The target is a 3-hydroxyacyl-CoA dehydrogenase NAD binding domain-containing protein from Campylobacter.

Target sequence: MKEINIIGFGLMGRQISALFYLLGYEIGVYSKSKPNIYEFEKQIKLLQRKIDFSNFNSGKINIYQHIEDLKNSLTIESLNEDLNLKKEIIQILRDNNNIVFSNSSSLGMDDLSCDFIHFFNPIYTKLIELCGSNLERFTPLKDLKKLGFHIIRSKGNRGALANLLLFNEISSFFKIIEKYNYNFKECQTVYDLLYEKRNLLNIIDTIGIELCDKICKNLKEEDENFYHPKIFKKALEKGILGRKNKTKISDIL

Starting minibinder sequence: MDLSELLNDIYGDEELTKAAKKLEKKHPDDMEQIEDNVTMLMFFGGNKKKVIDDLIKDIKGVAEDHPDDAKELLEAAEKVRKKL

Predicted starting complex, target first:
Amino acid sequence: MKEINIIGFGLMGRQISALFYLLGYEIGVYSKSKPNIYEFEKQIKLLQRKIDFSNFNSGKINIYQHIEDLKNSLTIESLNEDLNLKKEIIQILRDNNNIVFSNSSSLGMDDLSCDFIHFFNPIYTKLIELCGSNLERFTPLKDLKKLGFHIIRSKGNRGALANLLLFNEISSFFKIIEKYNYNFKECQTVYDLLYEKRNLLNIIDTIGIELCDKICKNLKEEDENFYHPKIFKKALEKGILGRKNKTKISDIL
Amino acid sequence: MDLSELLNDIYGDEELTKAAKKLEKKHPDDMEQIEDNVTMLMFFGGNKKKVIDDLIKDIKGVAEDHPDDAKELLEAAEKVRKKL
Repeated sequence: MKEINIIGFGLMGRQISALFYLLGYEIGVYSKSKPNIYEFEKQIKLLQRKIDFSNFNSGKINIYQHIEDLKNSLTIESLNEDLNLKKEIIQILRDNNNIVFSNSSSLGMDDLSCDFIHFFNPIYTKLIELCGSNLERFTPLKDLKKLGFHIIRSKGNRGALANLLLFNEISSFFKIIEKYNYNFKECQTVYDLLYEKRNLLNIIDTIGIELCDKICKNLKEEDENFYHPKIFKKALEKGILGRKNKTKISDIL
Repeated sequence: MDLSELLNDIYGDEELTKAAKKLEKKHPDDMEQIEDNVTMLMFFGGNKKKVIDDLIKDIKGVAEDHPDDAKELLEAAEKVRKKL
């Protein structure tokens, strides 16, 4: 049976786990806290509606409480965007002879010294970014291509290609507004007309302001010319987190 | 913006907007998830046709557990789909 391990059972970890479960893999999940099986099952139902799995049988899931029990396996690391935590866990996994790929959204190869496979959120957008020296060792690519996933080679920079493009767009939007003191609502109207109602503020609320701020911080650390929008700190100080707590960034604009 | 407001902005269809508002009152968490899906799809290059096709799939998901509640919205979405 095809096997894969998923380290971390947050939003992306559950989506990745649901994808490989539906592809017929035996999944090993490590999570420090109790895994939210209800949310995992919701992700399964969601993916079944968005992606055609008719040529695949469902796999199975095994939950591990001790990371040292994960050995000799292909492993995707999908923990919180905490550099020191990721380094520690990746080293433990490697010491147990696992083949490790990181699903980091904001870190790069200079940060982690790890091969990367980044699944974009939501996973049914079918965008995957690969970077590293041992990409042939990520054997599930054939199954992912059968599902219509777009496989892009990234360069090892923080944010890879997708988040770099996205957050430069977000950064530029706020940089212009803040520099020239434009009205945010009027800027949103112009943006929507130029880009077929892309709803940039809604996407920020959906990603979550905490994650947006962290990604911008990480991008600026790598590129001093990247503009870190001031609005994210202002929003966080007012308790505005986005969908997570049913608040909106537009409430402070 | 909630889903009914987002759909009004995209399609401007009164029947669709009213049906979405009704279902939001009955099943707010499901409809919030659908709003997130539409938002991401629009952002990643979705167009009105791709969005309505995807929305119909999401509404059918609600209908699996609540078929009578989702019926009006599903019918309204199918009508909008045909116009595109």

All structures and binding outcomes described here are computational predictions, not measurements.

Trial 1 introduces E32M+M40Y into helix 3 of the binder. The starting design has no reliable placement on the target, so neither original residue has assignable contacts. The mutant outperforms it in silico and becomes the working design. Y40 hydrogen-bonds to target N121 and packs against target P122, I203 and T206, while M32 only grazes target R243. The ring plausibly anchors the helix on this partly nonpolar patch, although the two mutations are not tested separately.

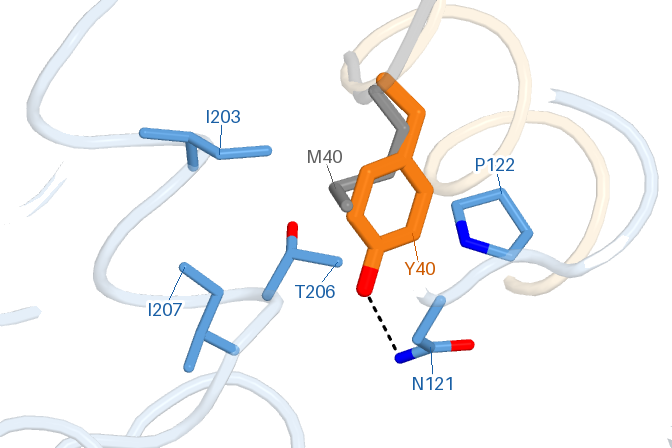
M40Y beside target N121, P122, I203 and T206, with the old side chain in gray, the new one in orange and target residues in blue. These views use one predicted model apiece and draw its polar contacts as dashes; the discussion ignores those that don't recur across predictions.

Trial 2 tests D9Y+M42K+F43M. In binder helix 1, D9 forms a salt bridge and a backbone hydrogen bond with target K197. In helix 3, M42 lies at the margin of target E196, K197 and R198, and F43 rests against target L166, R198, L200 and I203. This combination outperforms the working design in silico and replaces it. Y9 gives up the salt bridge but hydrogen-bonds to target D192 and lies against K197 and N199. K42 donates a hydrogen bond to the backbone of target E196, and M43 fits against target F120, L166 and I203, keeping a backbone hydrogen bond to R198. Binder M1 and T39 also gain hydrogen bonds to target N202. A firmer hold on the target loop from E196 to N199 may explain the gain, but no single mutation can be credited.

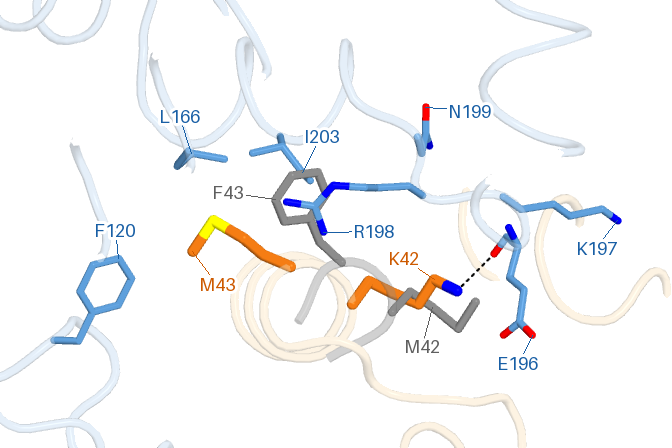
F43M and M42K with target F120, L166, I203 and the stretch from E196 to N199.

Trial 3 makes the single mutation D36N in helix 3, where the aspartate forms a salt bridge with target R243. The variant performs on a par with the working design in silico and is not adopted. N36 hydrogen-bonds to the same arginine, suggesting that a neutral polar partner is sufficient here.

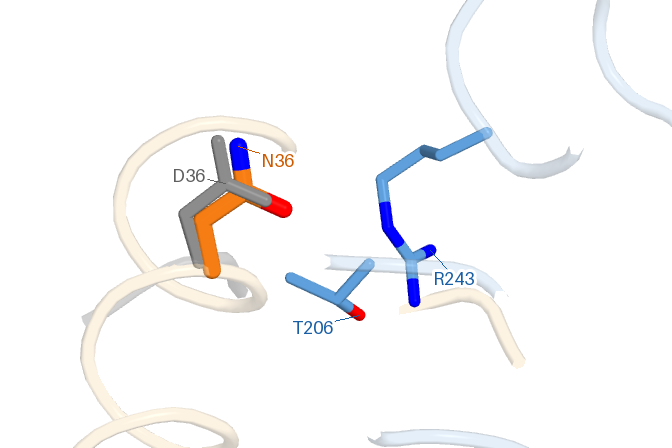
D36N with target T206 and R243.

Trial 4 combines K42R+D58P. Binder K42 hydrogen-bonds to the backbone of target E196, and D58, in helix 4, pairs with target K50. The mutant underperforms in silico by a wide margin, and the working design stands. No dependable binding mode remains to inspect. Proline removes the charge facing K50 and lacks the amide hydrogen that a helix needs, which makes it the likelier cause, though the arginine may contribute.

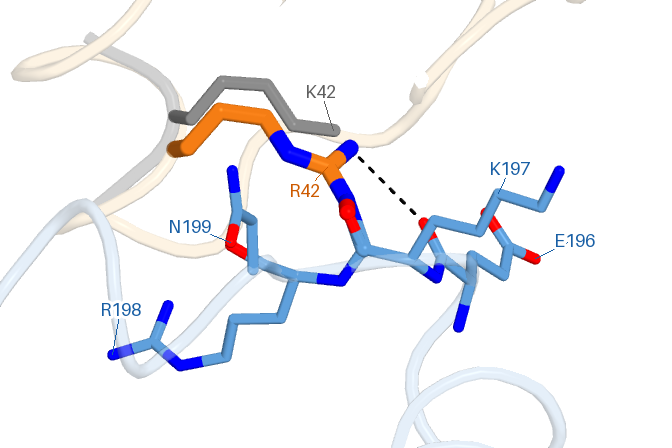
K42R with target E196, K197, R198 and N199.

Trial 5 applies Y9A+M32A. Binder Y9 engages target D192, K197 and N199, while M32 now lies against target R243 and shares a backbone hydrogen bond with it. In silico, the double mutant underperforms the working design and is set aside. A9 retains only the backbone hydrogen bond to K197, and A32 hardly reaches R243. Lost side-chain contact at either position, or both, probably accounts for the decline.

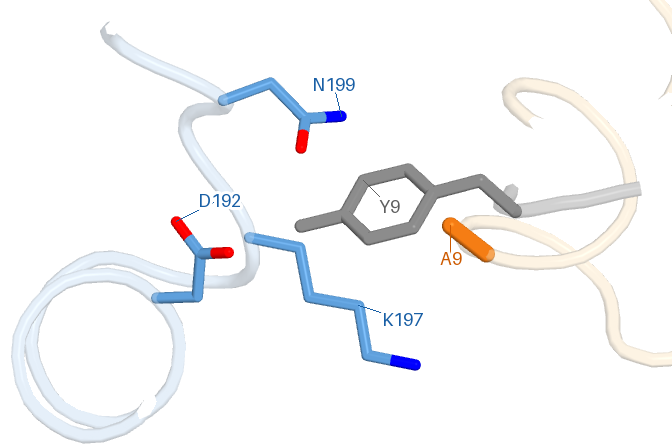
Y9A with target D192, K197 and N199.

Trial 6 pairs Y9L+E35D, replacing the same tyrosine along with a helix 3 glutamate that packs against target R243 and forms a salt bridge with it. The result underperforms in silico, leaving the working design unchanged. L9 still touches target K197 but has no hydroxyl for D192 and no longer contacts N199. D35 keeps the salt bridge and adds a hydrogen bond to target N202, while binder M32 loses its backbone bond to R243. The contacts suggest that nonpolar bulk alone cannot replace the tyrosine, although the aspartate's effect is not isolated.

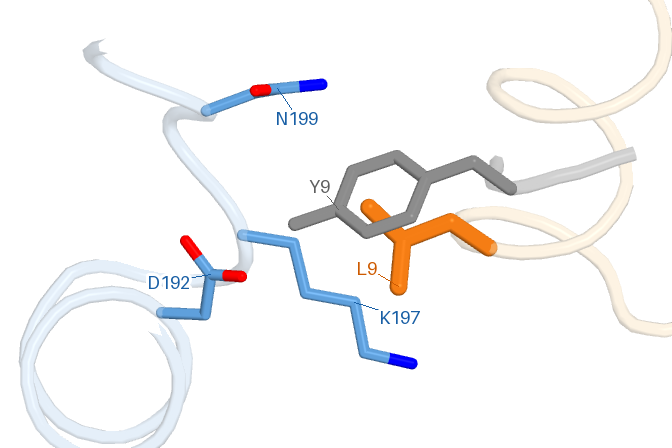
Y9L with target D192, K197 and N199.

Trial 7 examines E35I+D58S, which exchanges the binder acids paired with target R243 and K50, respectively. This variant underperforms the working design in silico and is dropped. Its position on the target is too uncertain to assign contacts. Both salt bridges are necessarily forfeited, and branched isoleucine and serine are each less favorable in a helix than a residue such as glutamate, but the responsible change cannot be identified.

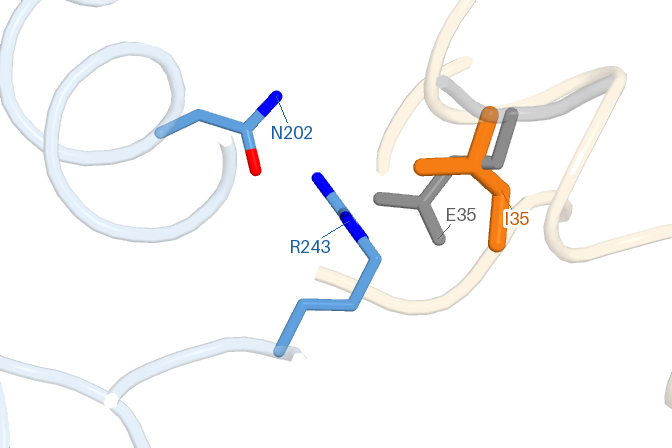
E35I with target N202 and R243.

Trial 8 restores starting residues with Y9D+M32E+M43F. Beforehand, binder Y9 contacts target D192, K197 and N199, M32 contacts target R243, and M43 contacts target F120, L166, R198 and I203. The reversion underperforms in silico and is not kept. D9 and E32 form salt bridges with K197 and R243, and F43 packs against L166, R198, L200 and I203, but no longer F120. Binder M1 and T39 lose their hydrogen bonds to target N202. The added charge pairs apparently do not compensate for the lost packing and hydrogen bonds.

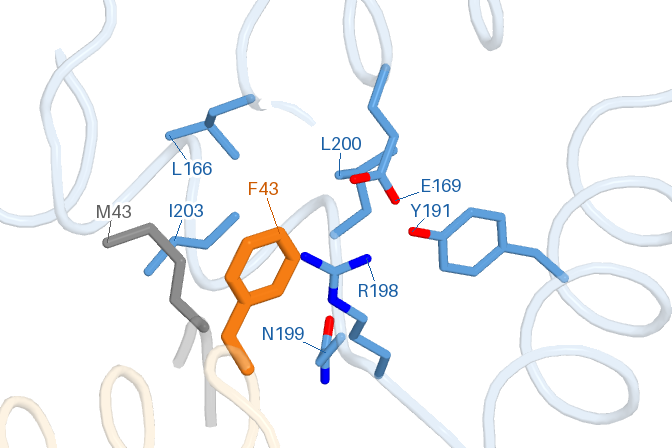
M43F with target residues including L166, R198, L200 and I203.

Trial 9 introduces M32D+Y40F. Binder M32 rests on target R243, and Y40 hydrogen-bonds to target N121 while packing against P122 and T206. The pair outperforms the working design in silico and is carried forward. D32 keeps the backbone hydrogen bond to R243 and adds a salt bridge. F40 preserves the ring packing without the bond to N121, and binder M1 loses its bond to target N202. The hydroxyl at position 40 thus appears dispensable, and an acid may suit the basic R243 better than methionine does. Either mutation could supply the gain.

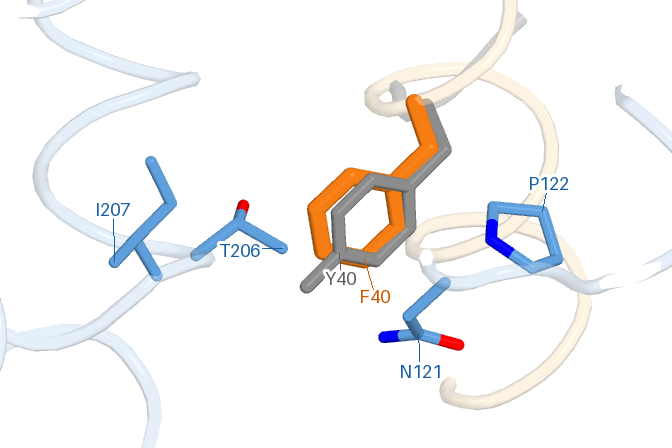
Y40F with target N121, P122, T206 and I207.

Trial 10 tests E35R+M43Y. Binder E35 pairs with target R243, and M43 sits among target F120, L166 and I203, with a backbone hydrogen bond to R198. The mutant underperforms in silico, so the working design is retained. R35 hydrogen-bonds to target N202 and T206 but brings a positive charge close to R243. Y43 packs in the same site without the bond to R198, and binder D32 and K42 lose their backbone bonds to target R243 and R198, respectively. Charge repulsion and a rigid ring displacing the helix are both plausible causes.

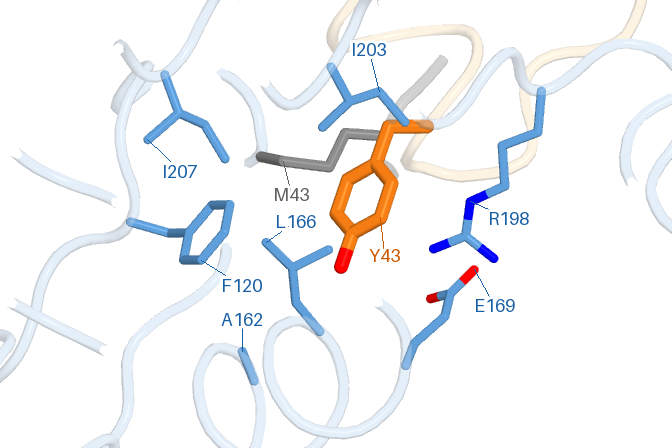
M43Y with target residues including F120, L166, R198 and I203.

Trial 11 makes K42R+F44L in helix 3. Binder K42 hydrogen-bonds to the backbone of target E196 and has a backbone bond to R198, while F44 packs against target F120, T125 and L127. Relative to the working design, the variant underperforms in silico and is discarded. R42 maintains the lysine's bonds and adds one to the backbone of target K197, whereas L44 reaches only T125. Reduced nonpolar packing is the more evident explanation, although neither trial containing R42 shows the arginine to be harmless.

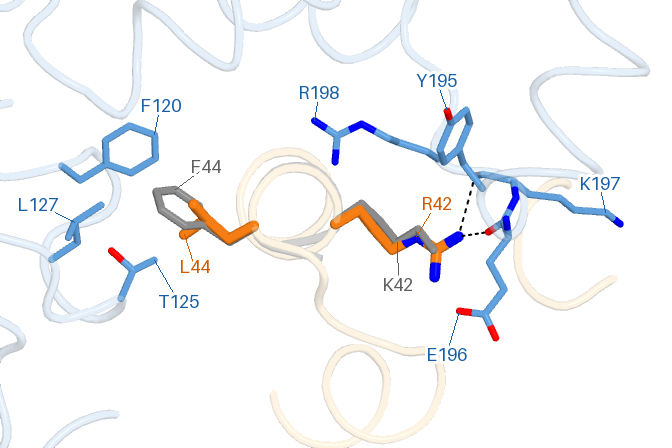
F44L and K42R with target F120, T125, L127, E196, K197 and R198.

Trial 12 combines N47H+E64K. Binder N47, in a loop, only brushes target E196, and E64, in helix 4, has similarly slight contact with target R49. The combination underperforms in silico and is not taken forward. H47 remains marginal, K64 makes no persistent target contact, and binder D58 gains a salt bridge with R49. These contacts do not explain the result.

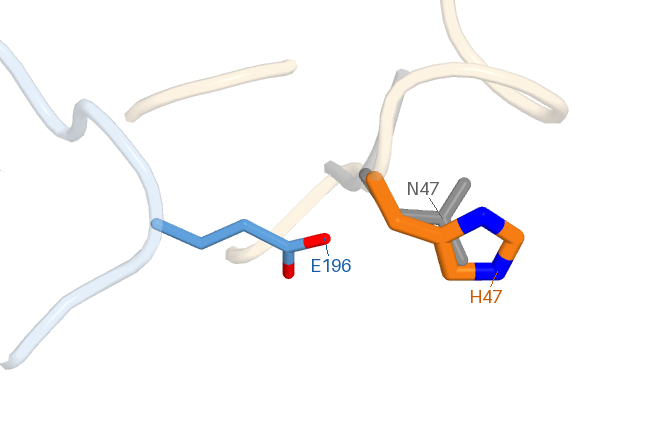
N47H with target E196.

Trial 13 makes Y9N alone. The binder tyrosine hydrogen-bonds to target D192 and packs against D192, K197 and N199. This mutant underperforms the working design sharply in silico and is rejected. Of the tyrosine's contacts, N9 keeps only the backbone hydrogen bond to K197. Binder K42 loses its backbone bond to target R198, while binder D30 gains a salt bridge with the target's own K42. This isolated change supports a need for tyrosine's combination of reach, ring surface and hydroxyl, which alanine, leucine and aspartate also lack.

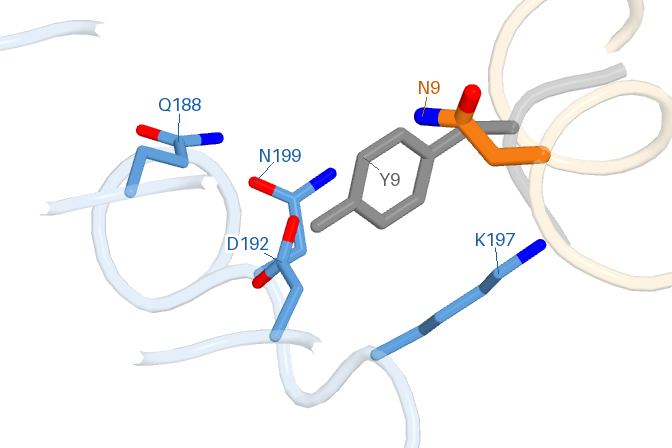
Y9N with target Q188, D192, K197 and N199.

Trial 14 applies K42Y+D54S+K57Y. Binder K42 bonds to the target loop at E196 and R198. In helix 4, D54 packs against target K50 and forms a salt bridge with it, while K57 scarcely meets target R49. The triple mutant heavily underperforms in silico, and the working design stays in place. The model finds no credible arrangement of the complex. Losing the lysine's amino group or the acid facing K50 could be responsible, as could the added aromatic bulk.

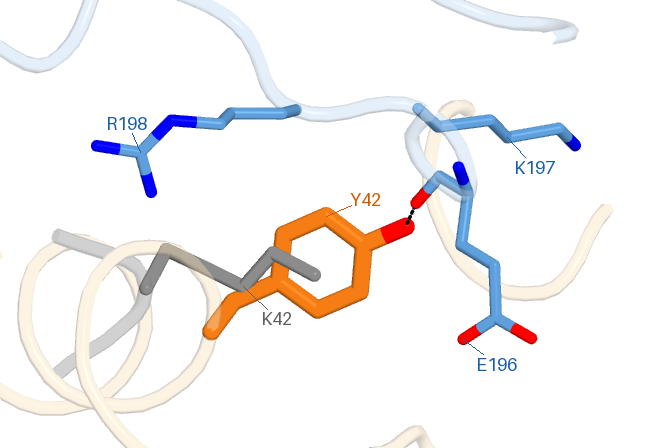
K42Y with target E196, K197 and R198.

Trial 15 makes E35A alone, at the binder glutamate that lies against target R243 and pairs with its charge. The mutant outperforms the working design in silico by a large margin and succeeds it. A35 makes little contact with R243, but binder M1 gains backbone hydrogen bonds to target N202 and R243, and binder E5 forms a salt bridge with target K248. The small, helix-favoring side chain may leave room for the binder's N-terminus to settle on the target, while D32 and D36 continue to pair with R243. This reading is consistent with the poorer results for the larger aspartate, isoleucine and arginine, although each was accompanied by another mutation. It also suggests that the missing R243 salt bridge was not the main problem in trial 7.

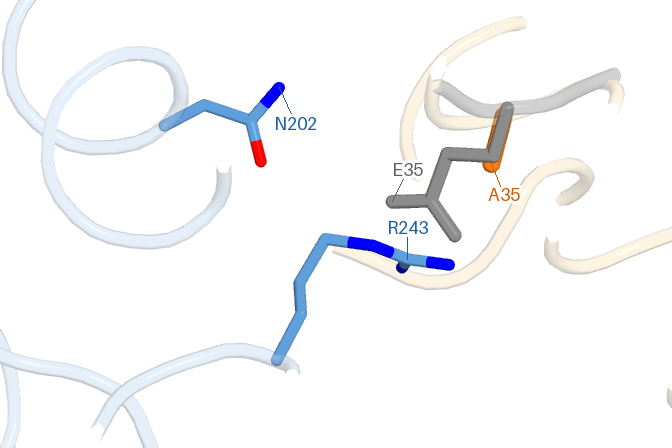
E35A with target N202 and R243.

The design from trial 15 is the best overall. It carries D9Y+E32D+E35A+M40F+M42K+F43M relative to the starting design, far outperforms it in silico, and has a confidently predicted interface.

Final minibinder sequence: MDLSELLNYIYGDEELTKAAKKLEKKHPDDMDQIADNVTFLKMFGGNKKKVIDDLIKDIKGVAEDHPDDAKELLEAAEKVRKKL

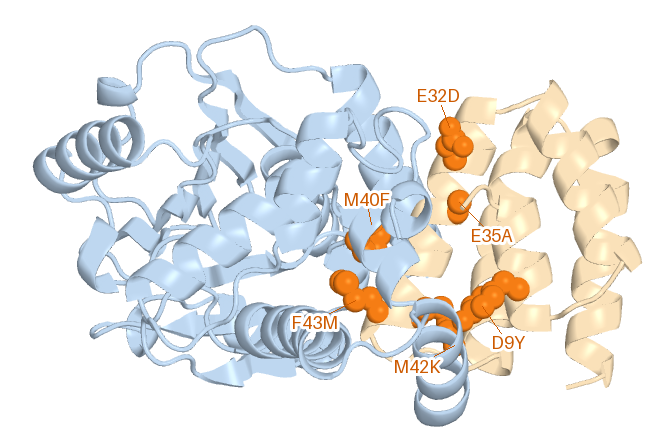
The whole final complex, with the target in pale blue, the binder in pale orange and side chains that differ from the start as orange spheres.

The predictions favor a binder whose helix 3 presents a nonpolar face to the target: an aromatic ring at position 40 against target P122 and T206, methionine at 43 against L166 and I203, and phenylalanine at 44 against F120, T125 and L127. Beside this face, binder N37 and T39 hydrogen-bond to target Y124 and N202. The target loop from E196 to N199 is best served by lysine at binder position 42 and tyrosine at position 9, which also reaches target D192. Around the edges, binder acids meet basic target residues, with D32 facing R243 and K246, E5 facing K248, and D54 and D58 facing K50. Position 36 accepts either aspartate or asparagine opposite R243, while position 35 does best with alanine.

The predictions argue against replacing Y9 with a smaller residue, or keeping glutamate at 35 merely for its salt bridge. On the weaker evidence of combined mutations, they also disfavor bulk or positive charge at 35, an aromatic ring at 43, a smaller side chain at 44, proline in helix 4, and removal of either acid facing target K50.